Target, an MBG domain-containing protein from Ralstonia (possibly one domain of it): MPGGTIPMTFTDYSAKATVQGLNGNAPHFSIVSGQLPAGLTLNGDTGDISGTVTASAGMYNVTIRLTVSGYSGSLDTTCPIQVANYTLRYFGDNYTSVGKSSTLAPSRPSTSKPFGEAYTISNAAALPPGMSFDSATGRITGTPTTAGNYGYTTVTQYITFQGVVYTFSDPYVGVNVSM

Starting design, a 72-residue minibinder: SDLITNEMEFSIPREAYPELRETMRRNGFPGPFSAEMLRRFLQTFNPGAEVTVEPGQYRVRIRHRRRLRRRR

Folding the sequences together gives this model.
């Protein structure tokens, strides 16, 4: 039965079950204790677990029962699925210089499935002169014109996944500009 | 009686190692992060857990076996 660690929300997850000894008889899988992290589903015929994790961080202890047509009894496996939070963090040219084309970019969900994204910034004026914020991509780009320590400001990321809006913030967005 | 085996297999990519190490530390496994320590950690939940080291990932297999009797 499945177990292990799922490191981040919005991560595609797949676990495969292989059942031996069936001798042509049908297996059946069900959850008898706990629940899967949101976004994941159990295939009752194969025992496979799949989906994109959208659950809050936490340990999800799920007991999955295997039964076999024509047999009495069951085989129960407890699967400790660890979910970690997705976090918004900015990275890139946090240290740059006057006249140098510079970029900072947000982290983004790793899933292969489509999602919407939008961004707000609490104080665009805190950015170095010559750099600007793109609310569609979250990117902060441009060529700084004035040396200084610029920051911090908060960027808020809105992720729309399967009709649900998730909100994340990075309160430590800043740029150090040298001459 | 017939022996039924259920085995689940998945991979843990290296991008997940820092958070996995922290989870292990918080659950009583504060030693060096390694395949052996990961195996021991996973075995607290599933005694049949096995870990194989591969380039850029750990492959985990969790096996559970039981004899079941045919219904009459």
């Amino acid at each position: 039965m499945p177990g292990g660690t799922i490191p981040m929300t919005f991560t595609d997850y797949s676990a495969k079950a292989t059942v031996q000894g069936l001798n042509g008889n049908a297996p059946h899988f069900s959850i008898v204790s706990g629940q899967l992290p949101a976004g994941l589903t159990l295939n009752g015929d194969t025992g496979d677990i799949s989906g994109t994790v959208t659950a809050s961080a936490g340990m999800y202890n799920v007991t999955i029962r295997l039964t076999v047509s024509g047999y009495s009894g069951s085989l129960d496996t407890t699967c400790p699925i660890q979910v970690a939070n997705y976090t918004l963090r900015y990275f890139g040219d946090n240290y740059t210089s006057v006249g140098k084309s510079s970029t900072l970019a947000p982290s983004r969900p790793s899933t292969s499935k489509p999602f919407g994204e939008a961004y707000t910034i609490s104080n665009a004026a805190a950015l170095p002169p010559g750099m600007s914020f793109d609310s569609a991509t979250g990117r902060i780009t441009g060529t700084p014109t004035t040396a200084g320590n610029y920051g911090y400001t908060t960027v808020t990321q809105y992720i729309t996944f399967q009709g649900v809006v998730y909100t994340f913030s990075d309160p430590y967005v800043g740029v150090n500009v040298s001459m | 009686s017939d022996l039924i085996t259920n085995e689940m297999e998945f991979s843990i990519p290296r991008e997940a190692y820092p958070e996995l190490r922290e989870t292990m530390r918080r659950n009583g496994f504060p030693g060096p992060f390694s395949a052996e320590m990961l195996r021991r950690f996973l075995q607290t939940f599933n005694p049949g857990a096995e870990v194989t080291v591969e380039p850029g990932q750990y492959r985990v297999r969790i096996r559970h076996r039981r004899r079941l009797r045919r219904r009459r």

The site is made mostly of β-strands. The binder's first strand pairs with the target backbone at Lys16, Thr18 and Gln20. Its third strand and tail follow the target from Asp76 back to the loop around Tyr71, while its helices reach target Pro80, Gln82 and Ala84.

All structures and outcomes here are computed, with each change judged from a predicted interface and nothing measured. Each trial alters the template, meaning the best design so far. Mutated residues always belong to the binder, and the partners they touch to the target.

Problem 1. On the first strand, Glu7 pairs its backbone with target Thr18, and Met8 lies against Ala15, Lys16 and Ala17. What follows from Glu7 to Gln and Met8 to Ile?

Solution. Predicted binding is improved, and this becomes the template. Gln7 keeps the pairing, Ile8 turns to target Thr77, and binder Phe10 now reaches Ala15. Branched isoleucine favors strands and may fit better here, though the lost charge at position 7 could also contribute.

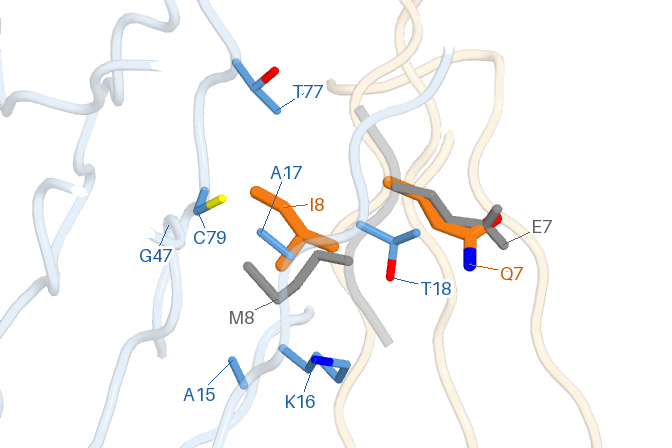
Met8 to Ile and Glu7 to Gln near target Ala15 to Thr18 and Thr77, with old side chains gray, new ones orange and target residues blue. The close-ups each come from a single predicted structure, whose polar contacts are dashed; the text counts only contacts that most of the models share.

Problem 2. Leu3, on the first strand, grazes target Gln20 and Gly21. Thr23, in the first helix, touches and hydrogen bonds to Gln82. How do Leu3 to Phe and Thr23 to Phe fare?

Solution. Predicted affinity decreases sharply. Phe3 still makes only glancing contact, while Phe23 leaves Gln82 for target Met59. A bulky ring that cannot replace the hydroxyl's bond is a plausible cause.

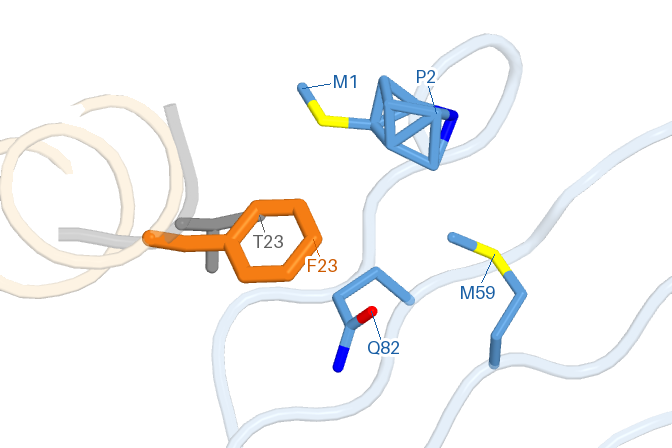
Thr23 to Phe near target Met59 and Gln82, with the old binder laid onto the new pose.

Problem 3. Ile8 rests on target Thr77, and Phe45, in the second helix, on Pro80. What do Ile8 to Asn and Phe45 to His do?

Solution. They are predicted to diminish binding greatly. Asn8 only brushes target Lys16 and Ala17, His45 finds no stable partner, and binder His64 trades Leu75 and Asp76 for packing on Thr77. Both replacements are more polar, so lost hydrophobic contact is the likely cost.

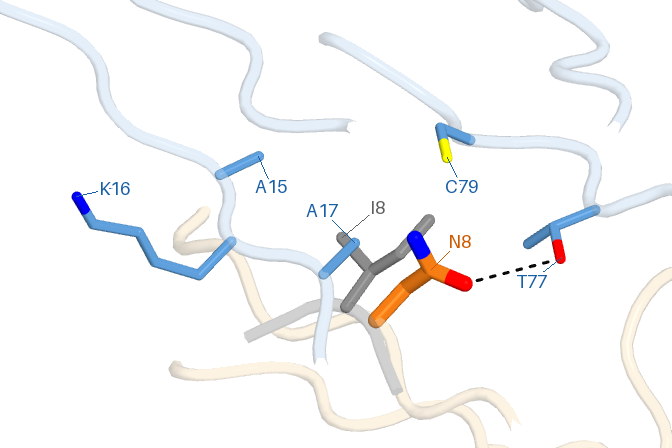
Ile8 to Asn among target Ala15, Lys16, Ala17, Thr77 and Cys79.

Problem 4. Gln7 pairs with target Thr18. In the tail, Arg71 lies along Gly70, Tyr71 and Ser72, bonding to the backbones of Gly70 and Tyr71. What comes of Gln7 to Asn and Arg71 to Leu?

Solution. Predicted binding is reduced. Asn7 keeps its pairing and adds a hydrogen bond to target Gln20. Leu71 retains the packing and the Gly70 bond, but has no polar side chain to bond with Tyr71, which may outweigh that gain.

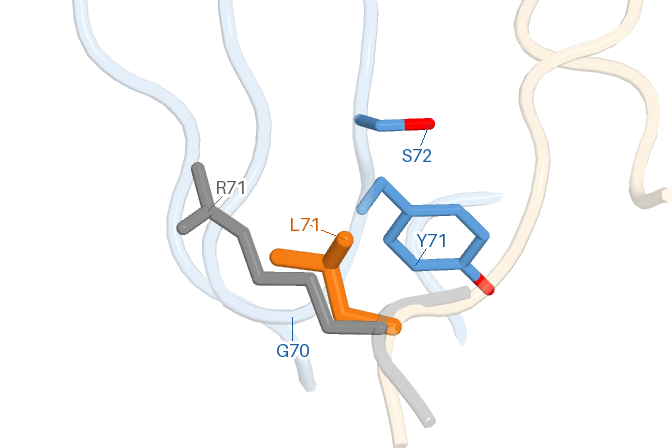
Arg71 to Leu beside target Gly70, Tyr71 and Ser72.

Problem 5. Near the start of the chain, Asp2 touches and hydrogen bonds to target Tyr71, while Gln7 pairs with Thr18. What is the effect of Asp2 to Asn and Gln7 to Asp?

Solution. Predicted affinity decreases. Asp7 preserves the pairing, but Asn2 touches Tyr71 without bonding to it. Losing that bond with no new partner for position 2 may be the cost, although neither mutation is tested alone.

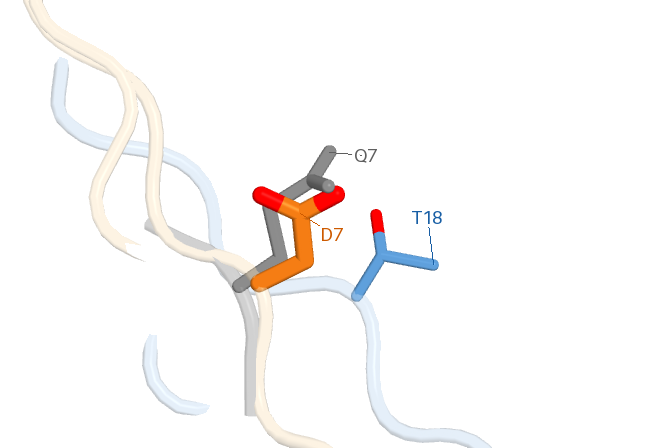
Gln7 to Asp opposite target Thr18.

Problem 6. Glu19, in the first helix, touches target Ala84, and Arg71 holds the loop from Gly70 to Ser72. How does the design respond to Glu19 to Pro and Arg71 to Gly?

Solution. The pair is predicted to diminish binding. Pro19 still meets Ala84, but Gly71 keeps only the backbone bond to Gly70. The missing side chain could explain this, as could proline's tendency to distort helices.

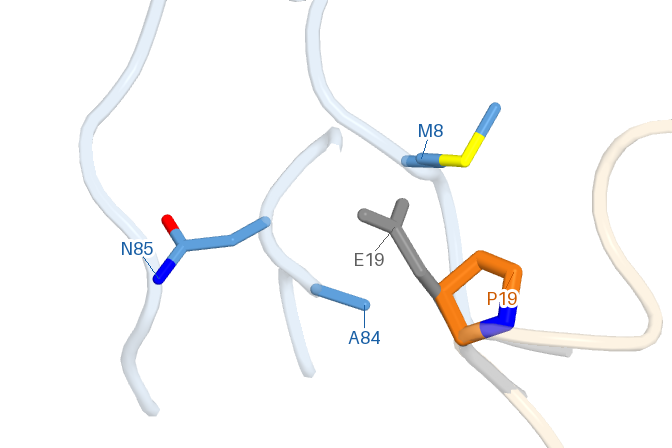
Glu19 to Pro near target Ala84 and Asn85, with the old binder laid onto the new pose.

Problem 7. Leu68, on the third strand, sits against target Tyr71, Gly73 and Ser74, and Arg71 binds the same loop. What happens with Leu68 to Gln and Arg71 to Met?

Solution. Predicted binding is greatly reduced, and the binder cannot be placed reliably. There are no trustworthy new contacts to read, but giving up a hydrophobic side chain and a hydrogen bond donor together might release this loop.

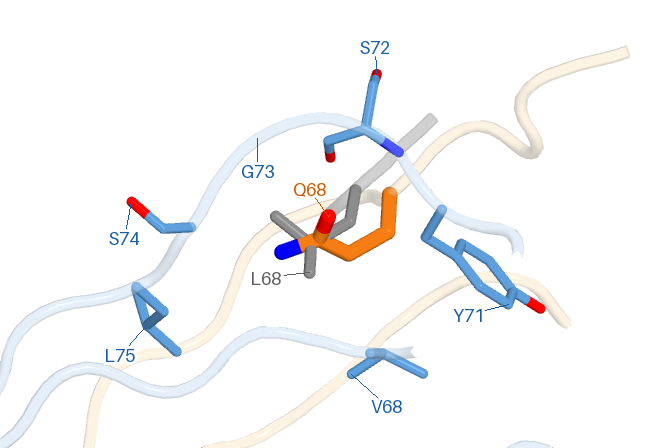
Leu68 to Gln near target Val68 and Tyr71 to Leu75.

Problem 8. Thr5, on the first strand, pairs with target Gln20. His64, on the third, touches Leu75 and hydrogen bonds to Thr77 and the Asp76 backbone. What results from Thr5 to Ile and His64 to Val?

Solution. Predicted affinity increases, and both mutations join the template. Ile5 keeps the pairing, while Val64 gives up the hydrogen bonds and nestles against Leu75 and Thr77. Binder Phe45 and Asn46 also settle onto target Thr78, and Glu19 onto Gln82. A compact nonpolar residue may suit this surface better than histidine, though Ile5 may share the credit.

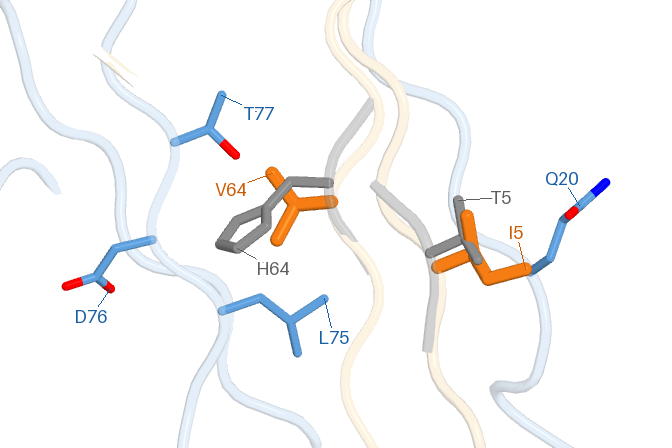
His64 to Val and Thr5 to Ile with target Gln20, Leu75, Asp76 and Thr77.

Problem 9. Glu9, on the first strand, pairs with target Lys16, and Glu15, in the first helix, hydrogen bonds to Ser110. What do Glu9 to Ile and Glu15 to Ala bring?

Solution. Predicted binding falls steeply. Ile9 pairs with target Thr18 instead, suggesting that the strand has slipped out of register. Ala15 moves to target Ile6, and binder Ile8 loses Cys79. The glutamates may help fix the alignment.

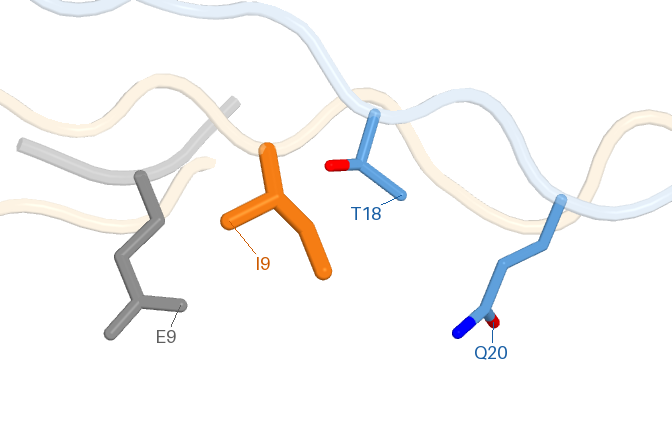
Glu9 to Ile near target Thr18 and Gln20, with the old binder laid onto the new pose.

Problem 10. Phe41, in the second helix, leans on target Met59, and Arg71 holds the Tyr71 loop. How do Phe41 to Met and Arg71 to Met turn out?

Solution. Predicted affinity decreases greatly, with no dependable placement of the binder. Met71 also appears in trial 7, which fares similarly, so suspicion falls on it. Losing the ring at position 41 could matter too.

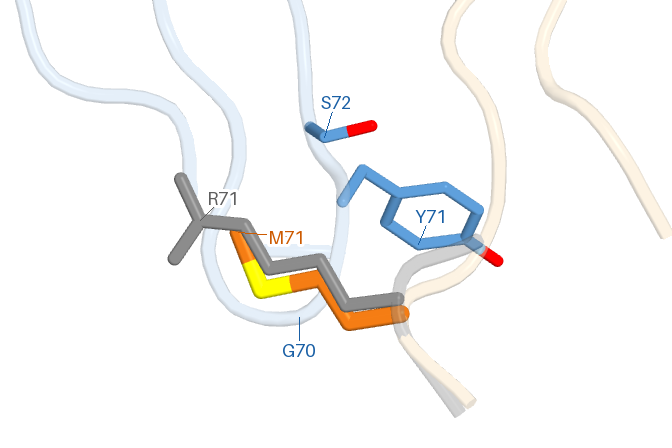
Arg71 to Met beside target Gly70, Tyr71 and Ser72.

Problem 11. Ile4, on the first strand, touches target Gly21 and Leu75. Asn46, in a loop, lies against Thr78 and bonds to its backbone. What follows from Ile4 to Thr and Asn46 to Ser?

Solution. These are predicted to diminish binding severely. Ser46 keeps the bond but not the packing. Thr4 leaves both partners and only skims Val19 and Gln20, while binder Asp2 lets go of Tyr71. A hydroxyl probably suits the greasy surface around Leu75 poorly.

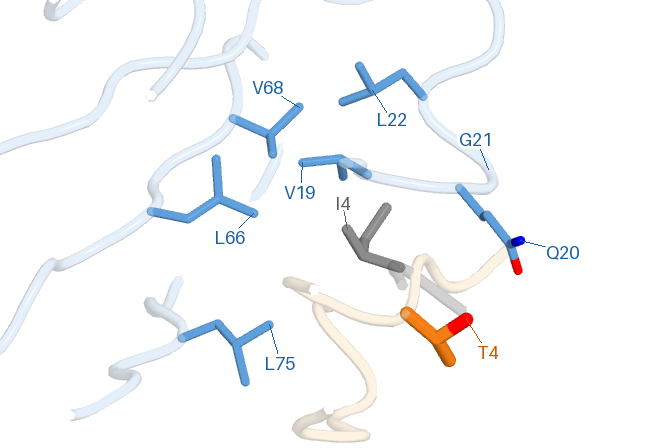
Ile4 to Thr among target Val19 to Leu22, Leu66, Val68 and Leu75.

Problem 12. On the third strand, Arg66 bonds to the target Ser74 backbone and touches Leu75, while Leu68 covers Tyr71, Gly73, Ser74 and Leu75. What about Arg66 to Leu and Leu68 to His?

Solution. Predicted binding is reduced. Leu66 touches Ser74 and Leu75 without the hydrogen bond. His68 bonds to the Ser72 backbone but retains only Tyr71 of its old partners, and binder Ile4 loses Leu75. As in trial 7, a polar residue at position 68 may be a poor substitute.

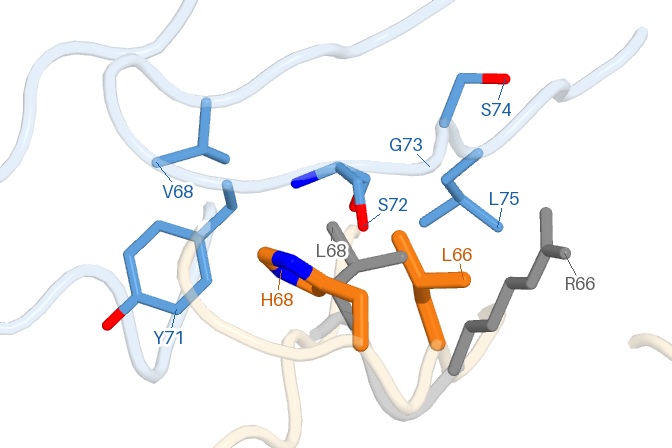
Leu68 to His and Arg66 to Leu along target Tyr71 to Leu75.

Problem 13. Gln7 pairs with target Thr18, and Phe45 now spans Asn61, Thr78 and Pro80. What do Gln7 to Asp and Phe45 to Tyr do?

Solution. Predicted binding is essentially unchanged, so the template stays. Both residues keep their partners, and tyrosine presumably supplies the same broad ring. Asp7 appears tolerable here, which points tentatively to Asn2 as the trouble in trial 5.

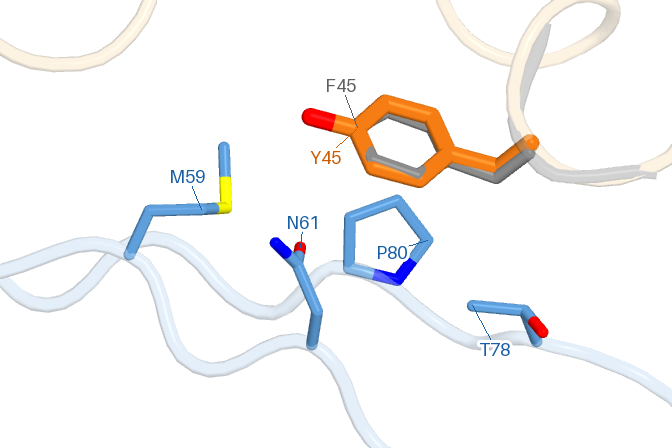
Phe45 to Tyr among target Met59, Asn61, Thr78 and Pro80.

Problem 14. From the same template contacts at positions 7 and 45, what results from Gln7 to Tyr and Phe45 to Asn?

Solution. Predicted affinity decreases drastically, and the binder's position becomes uncertain. Tyr7 cannot be cleared, but the results with His, Tyr and Asn suggest that position 45 needs a large, mostly nonpolar ring.

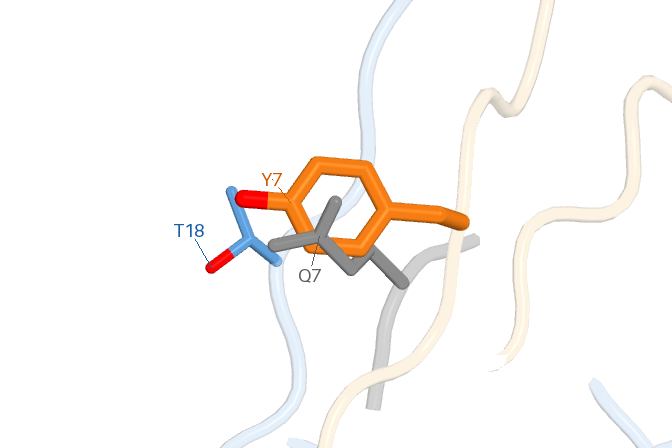
Gln7 to Tyr near target Thr18, with the variant laid onto the earlier design's pose.

Problem 15. Ile4 touches target Gly21 and Leu75, and Phe41 touches Met59. How do Ile4 to Val and Phe41 to Tyr compare?

Solution. Predicted binding stays about level, and neither is kept. Val4 loses Gly21 but holds Leu75, while Tyr41 only grazes Met59. Valine is close to threonine in shape, so the contrast with trial 11 suggests that nonpolar character matters more than length at position 4.

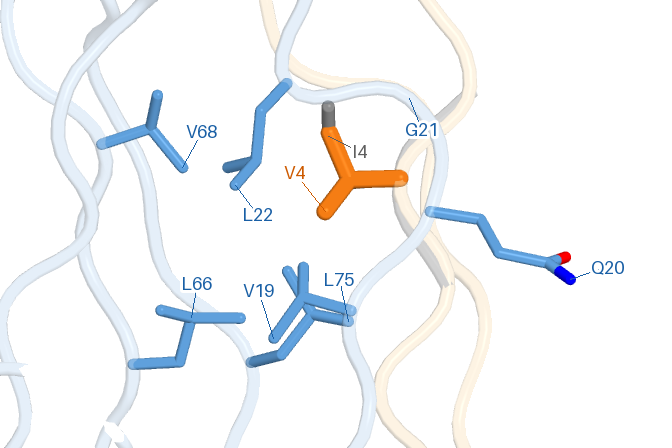
Ile4 to Val among target Val19 to Leu22, Leu66, Val68 and Leu75.

Problem 16. Asn6, on the first strand, touches target Leu66, and Arg69, in the tail, bonds through its backbone to Ser72. What comes of Asn6 to Met and Arg69 to Ser?

Solution. Predicted affinity barely moves, and the template stands. Met6 extends its reach to target Phe29, Leu75, Asp76 and Thr77, though binder Val64 loses Thr77. Ser69 keeps the backbone bonds, which need no particular side chain. The contacts do not clearly explain why the extra packing gains nothing.

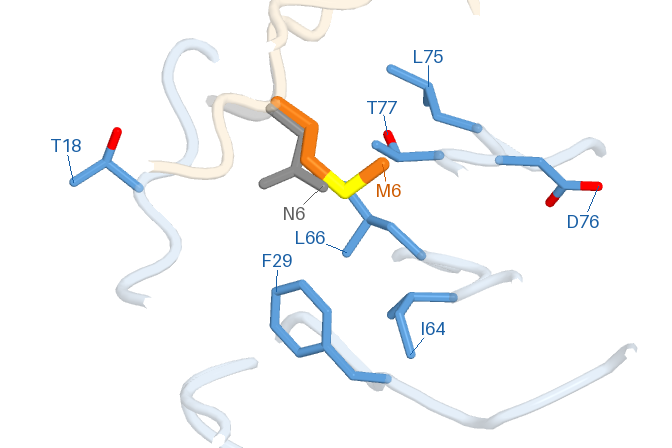
Asn6 to Met among target Phe29, Leu66, Leu75, Asp76 and Thr77.

Problem 17. Asp2 touches and bonds to target Tyr71, while Arg69 pairs with Ser72. What is the effect of Asp2 to Met and Arg69 to Asn?

Solution. Predicted binding is about the same, so neither carries forward. Asn69 preserves the backbone bonds. Met2 gives up the hydrogen bond but spreads over target Gly21, Leu22, Asn23 and Tyr71, perhaps earning compensation that Asn2 lacks.

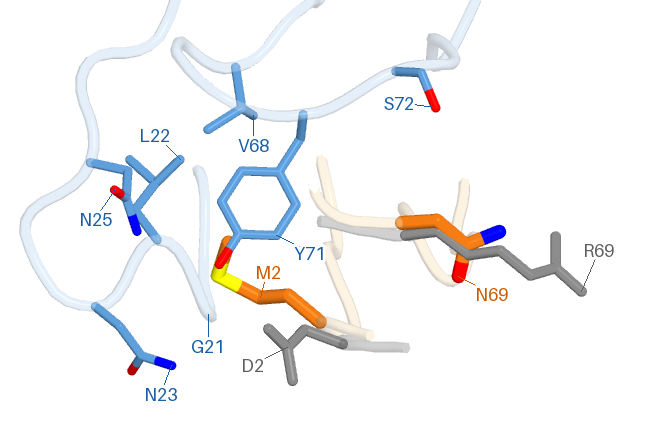
Asp2 to Met and Arg69 to Asn near target Gly21 to Asn23, Tyr71 and Ser72.

Problem 18. Leu20, in the first helix, rests on target Gln82, and Leu42, in the second, on Pro80. What happens with Leu20 to Asn and Leu42 to Ile?

Solution. The pair is predicted to diminish binding greatly. Neither new residue keeps a lasting contact, and the binder shifts, pulling Asp2 off target Tyr71 and Ile4 off Gly21. Both replacements favor helices less than leucine does and may unsettle this face of the binder.

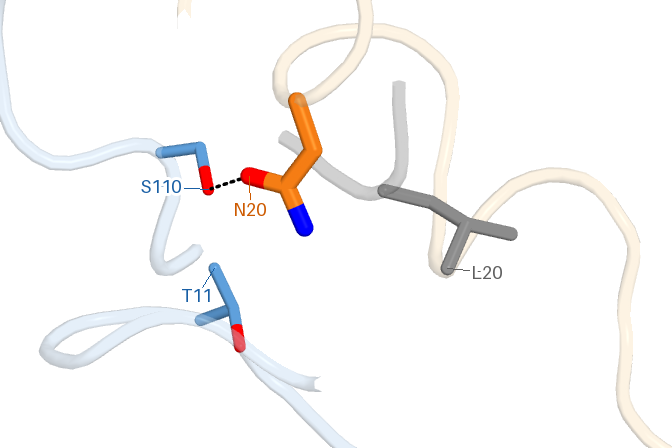
Leu20 to Asn near target Thr11 and Ser110, with the old binder laid onto the new pose.

The best design is the template from trial 8, carrying Thr5 to Ile, Glu7 to Gln, Met8 to Ile and His64 to Val. Its modelled interface is confident, and its predicted binding is much improved over the start.

Final design: SDLIINQIEFSIPREAYPELRETMRRNGFPGPFSAEMLRRFLQTFNPGAEVTVEPGQYRVRIRVRRRLRRRR

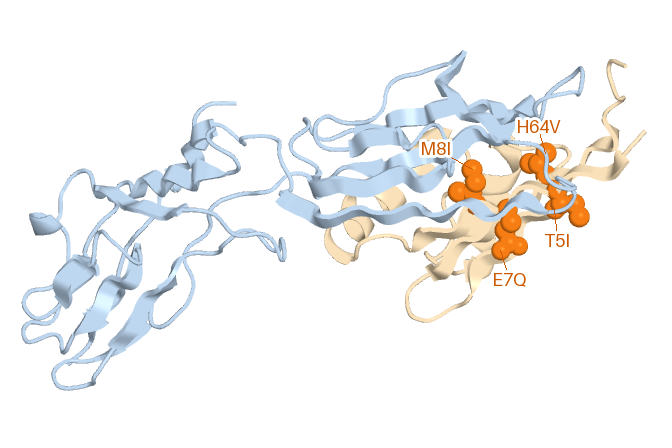
The final complex, with the target pale blue, the binder pale orange and side chains that differ from the start as orange spheres.

For this target, the predictions favor a strand held in register, with binder positions 5, 7 and 9 paired to target Gln20, Thr18 and Lys16. Beside it they favor branched nonpolar side chains at binder positions 4, 8 and 64, covering target Leu75, Thr77 and Cys79. On the helices, they favor Phe or Tyr at position 45 over target Pro80, an aromatic residue at 41, and leucines at 20 and 42. Around the target's Tyr71 loop, they favor keeping binder Leu68, Arg66 and Arg71, whereas position 69 works through its backbone and tolerates change.

The predictions argue against polar replacements at binder positions 4, 8, 20 and 68, or His or Asn at 45. They also discourage removing the hydrogen bonds of binder Glu15, Thr23 and Arg71, or that of Asp2 without packing to replace it. Because the mutations come in pairs, each preference is an inference, and extra contact alone does not ensure better predicted binding.